# Nanobody substitutions against a PTS subunit IIA

A histidine on one helix marks this site, among methionines, glutamines and acidic side chains on a largely helical surface. The target is subunit IIA of a PTS lactose/cellobiose transporter from Bacillota, and the binder is a nanobody. Every structure and outcome here comes from computational prediction, with no assay behind it.

Target sequence: METETEQHIMGIILHSGEANKKAFAALGEVRKRNFEQARALIKEASKESVQAHKVQTKLMQQEADDQKLEMNLLVVHAQDHLMNSLLTIDLIEELIEVFYELHH

Starting nanobody: QVQLQESGGGLVEAGGSLRLSCLGSGLSSSILQMGWFRQAPGKEREFVASILWSRGLTNYADSVKGRFTISRDNAKNTVYLQMSSLKPEDTAVYYCAGMSWGLRLVWGQGTQVTVSS

Predicted complex (target, then binder):
């Protein structure tokens, strides 16, 4: 049985995973020299991160209302996924521009 | 020990602007996300805006989108809330909050914002 809190925690993980998937797909387009498509995909990856951040903000709001969560380890795991996805997006975004400059 | 100190509140005319600051000290390196909340008299505290500390991603309550901007200066351990096009319904005590790993929260003391018509 999933609680609303567990669904939010899983939402962070799922959106972070989608962000990673789209970011690596963007790097794949760079290998084909499709820089416009690569930039579009990294933008889509960023939208997934915004969704994950929105879910984390809902958890912050729940904690602010003194609804203490007993799922601290699972929350830390989800926060780890989110932080990793942000690093992945930042790194691949830089790689897109580095390879663009190398081809021009 | 993490401590948050808000500043910048005051009285402002409707349509005006005001900039709030939240200075953090202590365990600021453990803070993952900062936020602003507000509470008007007789109402429950409500979310205003949040910012992911490391990457600057932001979220806003619908009631303030397009009028308020949250930002941060990592070097100064400071979060800002730029408020513009202020309305009397924005009158409240504004609180800064920091969220660390595992949803542990720390709060500032609050700063009063009063918007006159």
């Amino acid at each position: 049985m999933e609680t609303e809190t567990e669904q939010h925690i899983m939402g962070i993980i799922l959106h972070s995973g989608e962000a990673n998937k789209k970011a690596f797909a963007a790097l794949g387009e760079v290998r084909k020299r499709n820089f416009e498509q690569a930039r579009a995909l990294i933008k889509e990856a960023s939208k997934e991160s915004v969704q994950a951040h929105k879910v984390q903000t809902k958890l912050m709001q729940q904690e602010a209302d003194d609804q203490k969560l007993e799922m601290n380890l699972l929350v830390v795991h989800a926060q780890d996924h989110l932080m990793n996805s942000l690093l992945t997006i930042d790194l691949i975004e830089e790689l897109i521009e580095v390879f663009y400059e190398l081809h021009h | 020990q993490v401590q948050l100190q808000e500043s910048g509140g005051g009285l402002v005319e409707a349509g005006g602007s005001l900039r709030l600051s939240c200075l953090g000290s202590g365990l600021s390196s453990s803070i993952l996300q900062m936020g602003w909340f507000r509470q008007a008299p007789g109402k429950e505290r409500e979310f205003v805006a949040s910012i992911l500390w490391s990457r600057g991603l932001t979220n806003y309550a619908d009631s303030v989108k397009g009028r308020f901007t949250i930002s941060r200066d990592n070097a100064k351990n400071t979060v800002y809330l730029q408020m513009s096009s202020l309305k009397p319904e924005d009158t409240a005590v504004y609180y800064c909050a920091g969220m660390s790993w595992g949803l542990r929260l720390v709060w500032g003391q609050g700063t009063q914002v009063t918007v006159s018509s």

Numbering runs sequentially along each chain, not by an antibody scheme. Residues belong to the binder unless marked as the target's. Each variant is built on and compared with the incumbent, the best design so far.

## S50H and A97Y

Problem: Do S50H in CDR2 and A97Y in CDR3 strengthen, weaken or preserve predicted binding?

Solution: They weaken it greatly, by this estimate. Originally, S50 hydrogen-bonds to target T57 and A97 grazes target M60. The variant cannot be placed reliably. Two added rings may crowd the interface, but neither can be blamed individually.

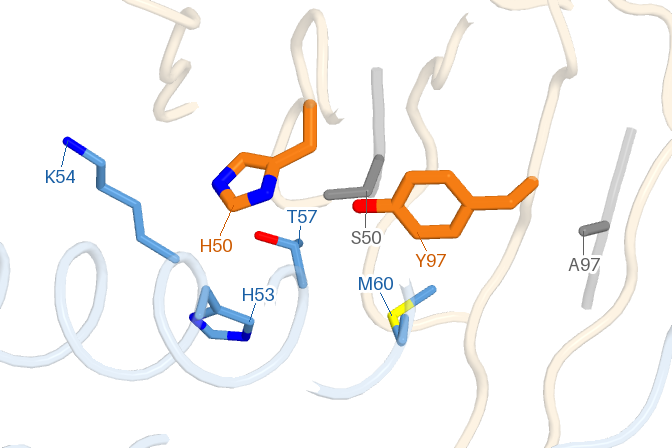
S50H and A97Y near target H53, K54, T57 and M60, with old side chains gray, new ones orange and target residues blue. In every panel, a dashed line is a polar contact in that particular model; the text goes by what most predictions agree on, which may be fewer bonds.

## L103G

Problem: Classify predicted binding after L103G in CDR3 as increased, decreased or unchanged.

Solution: Increased, and this variant becomes the incumbent. Leucine rests against target L59, E63, L69 and V75, whereas glycine only brushes target E63, L69 and Q79. Removing bulk may let the loop settle more comfortably.

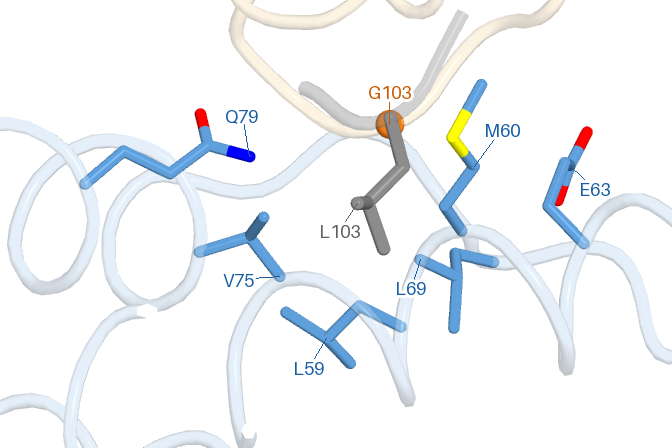
L103G with target L59, E63, L69, V75 and Q79.

## S54T and R55H

Problem: Are S54T and R55H in CDR2 likely to harm binding?

Solution: No, they are predicted to help, and both carry forward. Residue 54 grazes target M83 either way. H55 keeps arginine's packing on target L86, loses its backbone hydrogen bond there, and replaces the salt bridge to target D90 with a hydrogen bond. These contacts do not readily explain the gain.

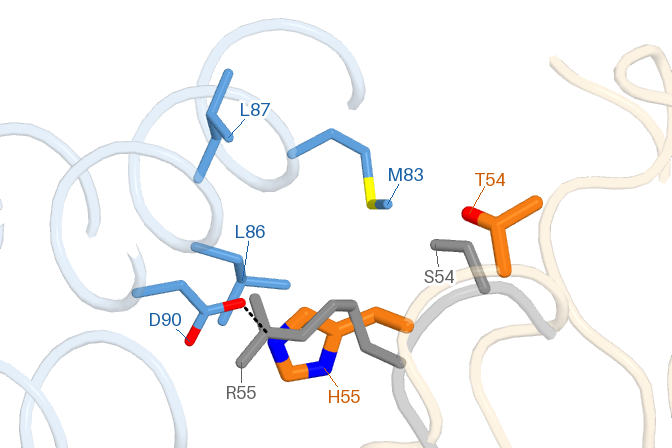
S54T and R55H with target M83, L86 and D90.

## Q33K and L52E

Problem: Which direction does predicted binding move with Q33K in CDR1 and L52E in CDR2?

Solution: Sharply downward. Q33 hydrogen-bonds to target H53 and T57, while K33 bonds to target Q56 and T57. Residue 52 stays against target H53 but trades target M83 for L86. Partly burying two new charges may be costly, though their effects are not separated.

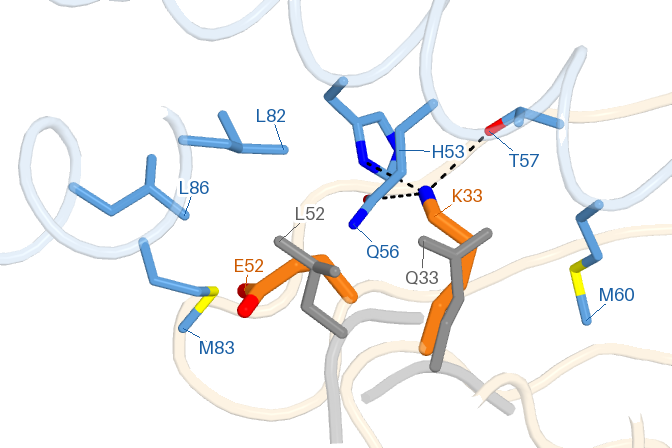
Q33K and L52E with target H53, Q56, T57, M83 and L86.

## Q33V

Problem: Is the Q33V variant expected to hold the target as well as the incumbent does?

Solution: No, it is predicted to hold far less well. Valine still touches target M60 but cannot make glutamine's hydrogen bonds to target H53 and T57. This position probably needs polarity and reach.

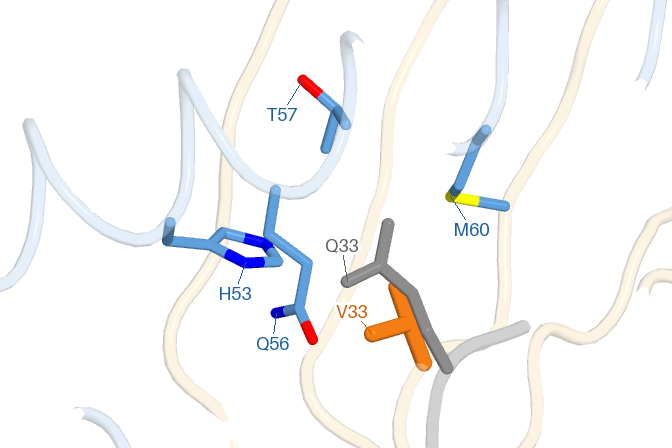
Q33V with target H53, Q56, T57 and M60.

## S50D

Problem: What is your best estimate of how S50D in CDR2 affects binding?

Solution: It strengthens binding, by this estimate, and joins the incumbent. Serine hydrogen-bonds only to target T57. Aspartate bonds to both target H53 and T57, while Q33 switches from those partners to target Q56. A compact carboxylate seems well suited to bridging the two polar side chains.

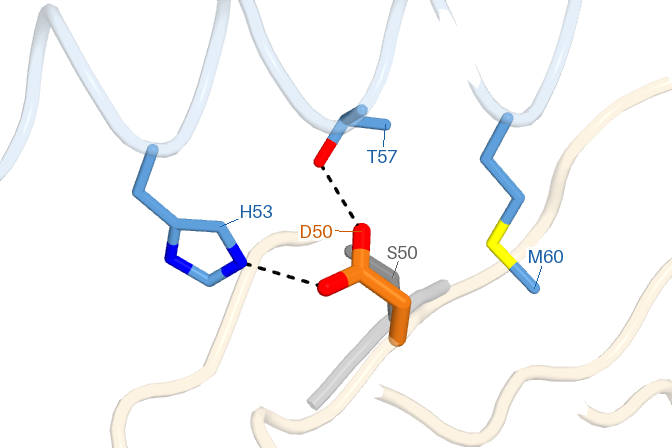
S50D with target H53, T57 and M60.

## D50S and M99Q

Problem: Classify the predicted effect on binding of D50S in CDR2 with M99Q in CDR3.

Solution: Decreased. Serine gives up the hydrogen bond to target H53. Q99 keeps methionine's contact with target M60 and adds a bond to target Q56. Undoing S50D could account for the decline, so the effect of M99Q remains unknown.

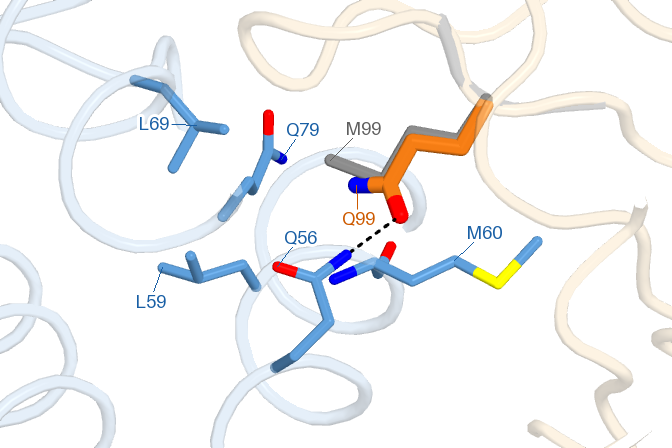
M99Q with target Q56, L59 and M60.

## W101F

Problem: Is W101F in CDR3 likely to harm binding?

Solution: No, it is predicted to be neutral, and the incumbent keeps W101. Phenylalanine loses contact with target D80 but still lies against target Q79 and M83. The smaller aromatic ring apparently covers enough of this patch.

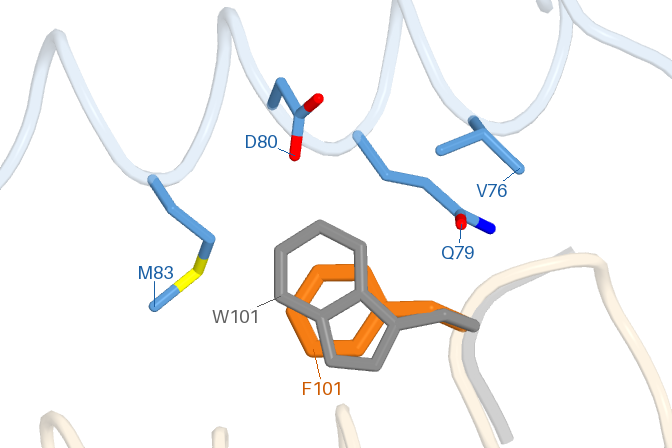
W101F with target Q79, D80 and M83.

## T54S

Problem: Which way does predicted binding move with T54S in CDR2?

Solution: It stays about flat, and T54 remains. Both side chains merely brush target M83. The tolerated reversal suggests that R55H supplies the earlier pair's gain.

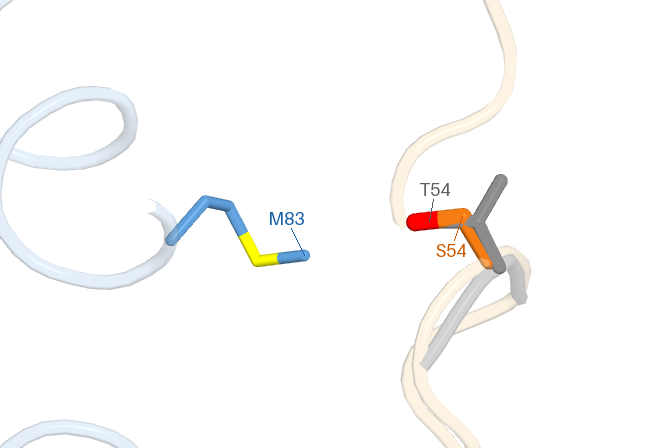
T54S beside target M83.

## G102D and R104G

Problem: With G102D and R104G in CDR3, is the nanobody expected to hold on as well?

Solution: No, its predicted grip is far weaker. The G102 backbone bond to target Q79 disappears, as does R104's light contact with target E63 and M71. Neither replacement makes a lasting contact, and W101 also leaves target Q79. The loop may need a shape that glycine at 102 permits, although the pair leaves this uncertain.

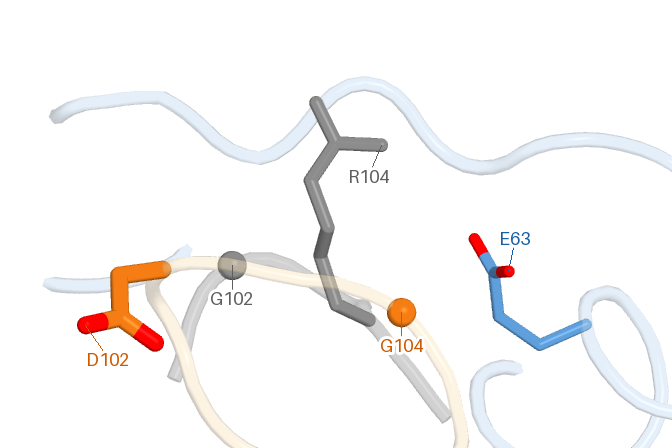
G102D and R104G near target E63, with the old binder laid onto the new pose.

## R104V

Problem: Would you estimate that R104V in CDR3 strengthens, weakens or preserves binding?

Solution: It roughly preserves it, by this estimate, and R104 stays. Valine gives up arginine's glancing contact with target E63 and M71 at no evident cost. This points toward G102D as the likelier problem in the preceding pair.

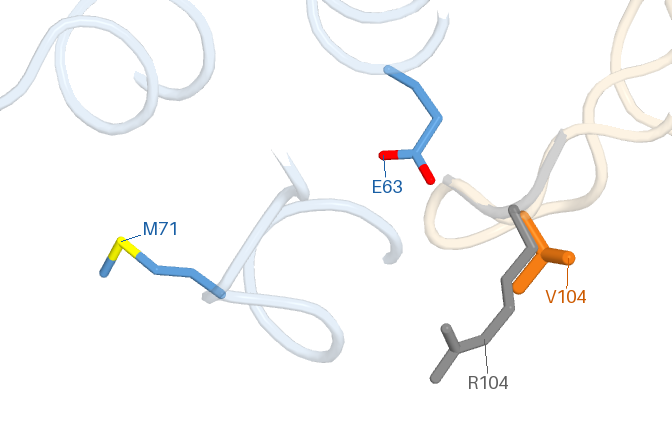
R104V with target E63 and M71.

## L52Y and T58A

Problem: Classify predicted binding after L52Y and T58A in CDR2.

Solution: Greatly decreased. Leucine packs against target H53 alone, while tyrosine also reaches target Q56, L82, M83 and L86. Residue 58 grazes target H53 either way. The extra contacts may reflect crowding, but T58A could also contribute.

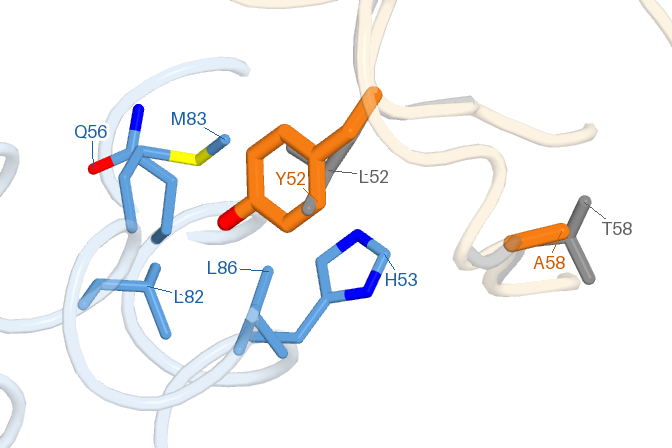
L52Y and T58A with target H53, Q56, L82, M83 and L86.

## G35E and L57G

Problem: Are G35E in CDR1 and L57G in CDR2 likely to harm binding?

Solution: Yes, they are predicted to be very harmful. G57 loses leucine's packing against target H53 and L86, only skimming the histidine. E35, like glycine, grazes target M60, but Q33 and F37 stop packing on that methionine. Lost hydrophobic cover, an intruding charge, or both could be responsible.

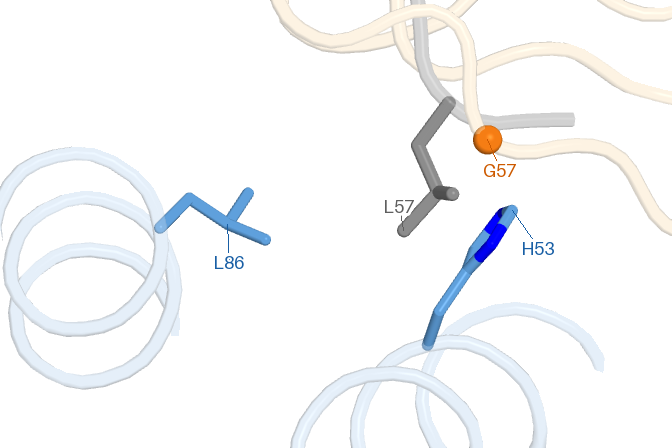
L57G with target H53 and L86.

## N59I

Problem: Which direction does predicted binding move with N59I in CDR2?

Solution: Downward. Isoleucine leans on target H53 and K54 but forfeits asparagine's hydrogen bond to target T57. Nonpolar contact seems a poor substitute on this polar patch.

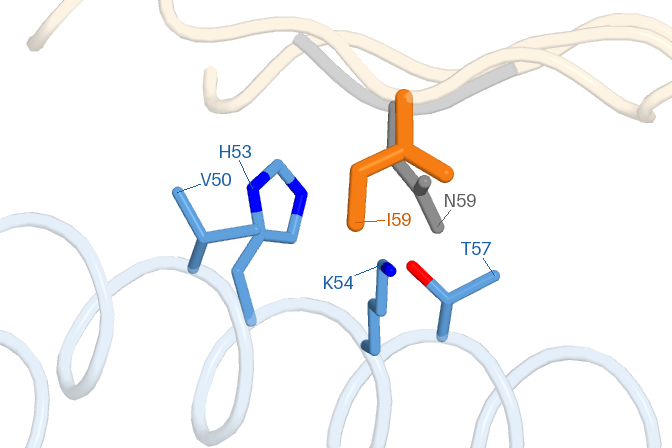
N59I with target H53, K54 and T57.

## R104K

Problem: Is the R104K variant expected to hold the target as well as before?

Solution: Yes, about as well in the prediction, so the incumbent stands. Lysine brushes target E63 and no longer reaches target M71. With valine also tolerated, positive charge here appears dispensable.

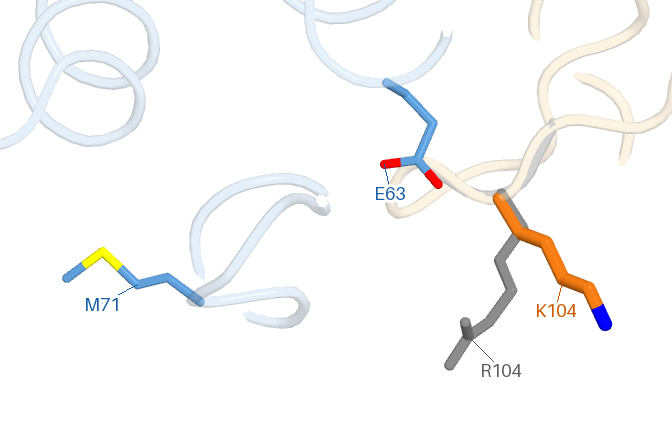
R104K with target E63 and M71.

## L32H

Problem: What is your best estimate of how L32H in CDR1 affects binding?

Solution: It weakens binding, by this estimate. Leucine nestles against target Q56, Q79 and M83. Histidine keeps the last two contacts and hydrogen-bonds to target Q56. That bond may not repay the cost of burying a more polar side chain.

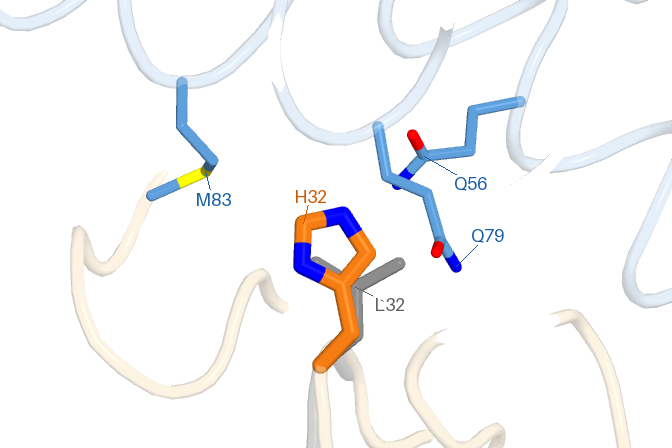
L32H with target Q56, Q79 and M83.

## G103L

Problem: Classify the predicted effect of G103L in CDR3 on binding.

Solution: Decreased. Leucine restores packing against target L69 and V75, in place of glycine's faint contacts. Both directions of this substitution favor glycine, plausibly because the loop benefits from room or backbone freedom.

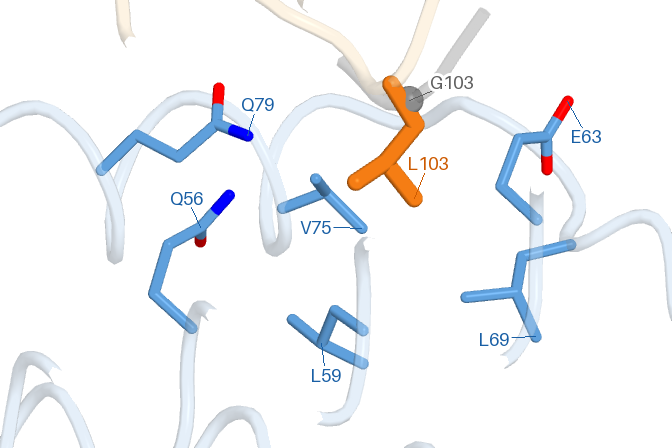
G103L with target E63, L69, V75 and Q79.

## L105D

Problem: Is L105D in CDR3 likely to harm binding?

Solution: Yes, it is predicted to be very harmful. Leucine sits against target M60, E63 and A64, and with aspartate no reliable pose emerges. The substitution probably removes hydrophobic packing while placing a negative charge beside target E63.

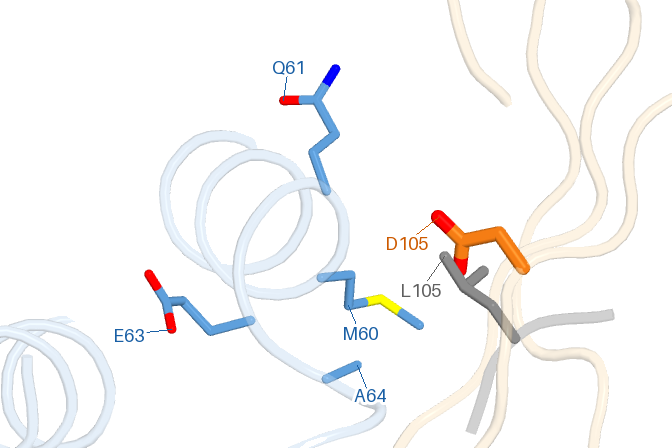
L105D with target M60, Q61, E63 and A64.

## What this target wants

The best design carries S50D, S54T, R55H and L103G. It is predicted to bind far better than the start, with moderate confidence in the modelled interface.

Final nanobody: QVQLQESGGGLVEAGGSLRLSCLGSGLSSSILQMGWFRQAPGKEREFVADILWTHGLTNYADSVKGRFTISRDNAKNTVYLQMSSLKPEDTAVYYCAGMSWGGRLVWGQGTQVTVSS

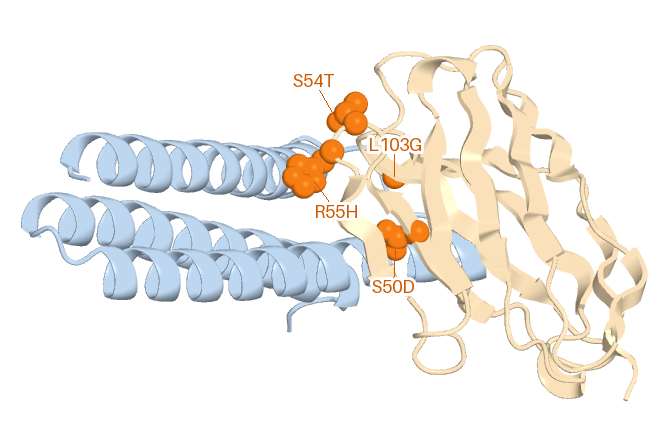
The final complex, with the target pale blue, the binder pale orange and side chains that differ from the start as orange spheres.

The predictions favor hydrogen-bonding side chains facing target H53, Q56 and T57, supplied by Q33, D50 and N59. H55 reaches target D90 and rests on target L86.

Around these, they favor hydrophobic cover: L105 on target M60 and A64, and L32 with an aromatic residue at 101 on target Q79 and M83. L52 and L57 cover target H53, though they are changed only in pairs. Framework F37, R45, F47 and W107 also make contact but are untested. In CDR3, glycine is favored at 103 and probably at 102, while 104 tolerates valine or lysine. Position 54 accepts serine or threonine.

The predictions argue against nonpolar replacements at 33 and 59, histidine at 32, leucine at 103 and aspartate at 105. Paired substitutions also suggest caution with large rings at 50, 52 and 97, and with new charges at 33, 35, 52 and 102. Extra contacts alone do not reliably improve predicted binding.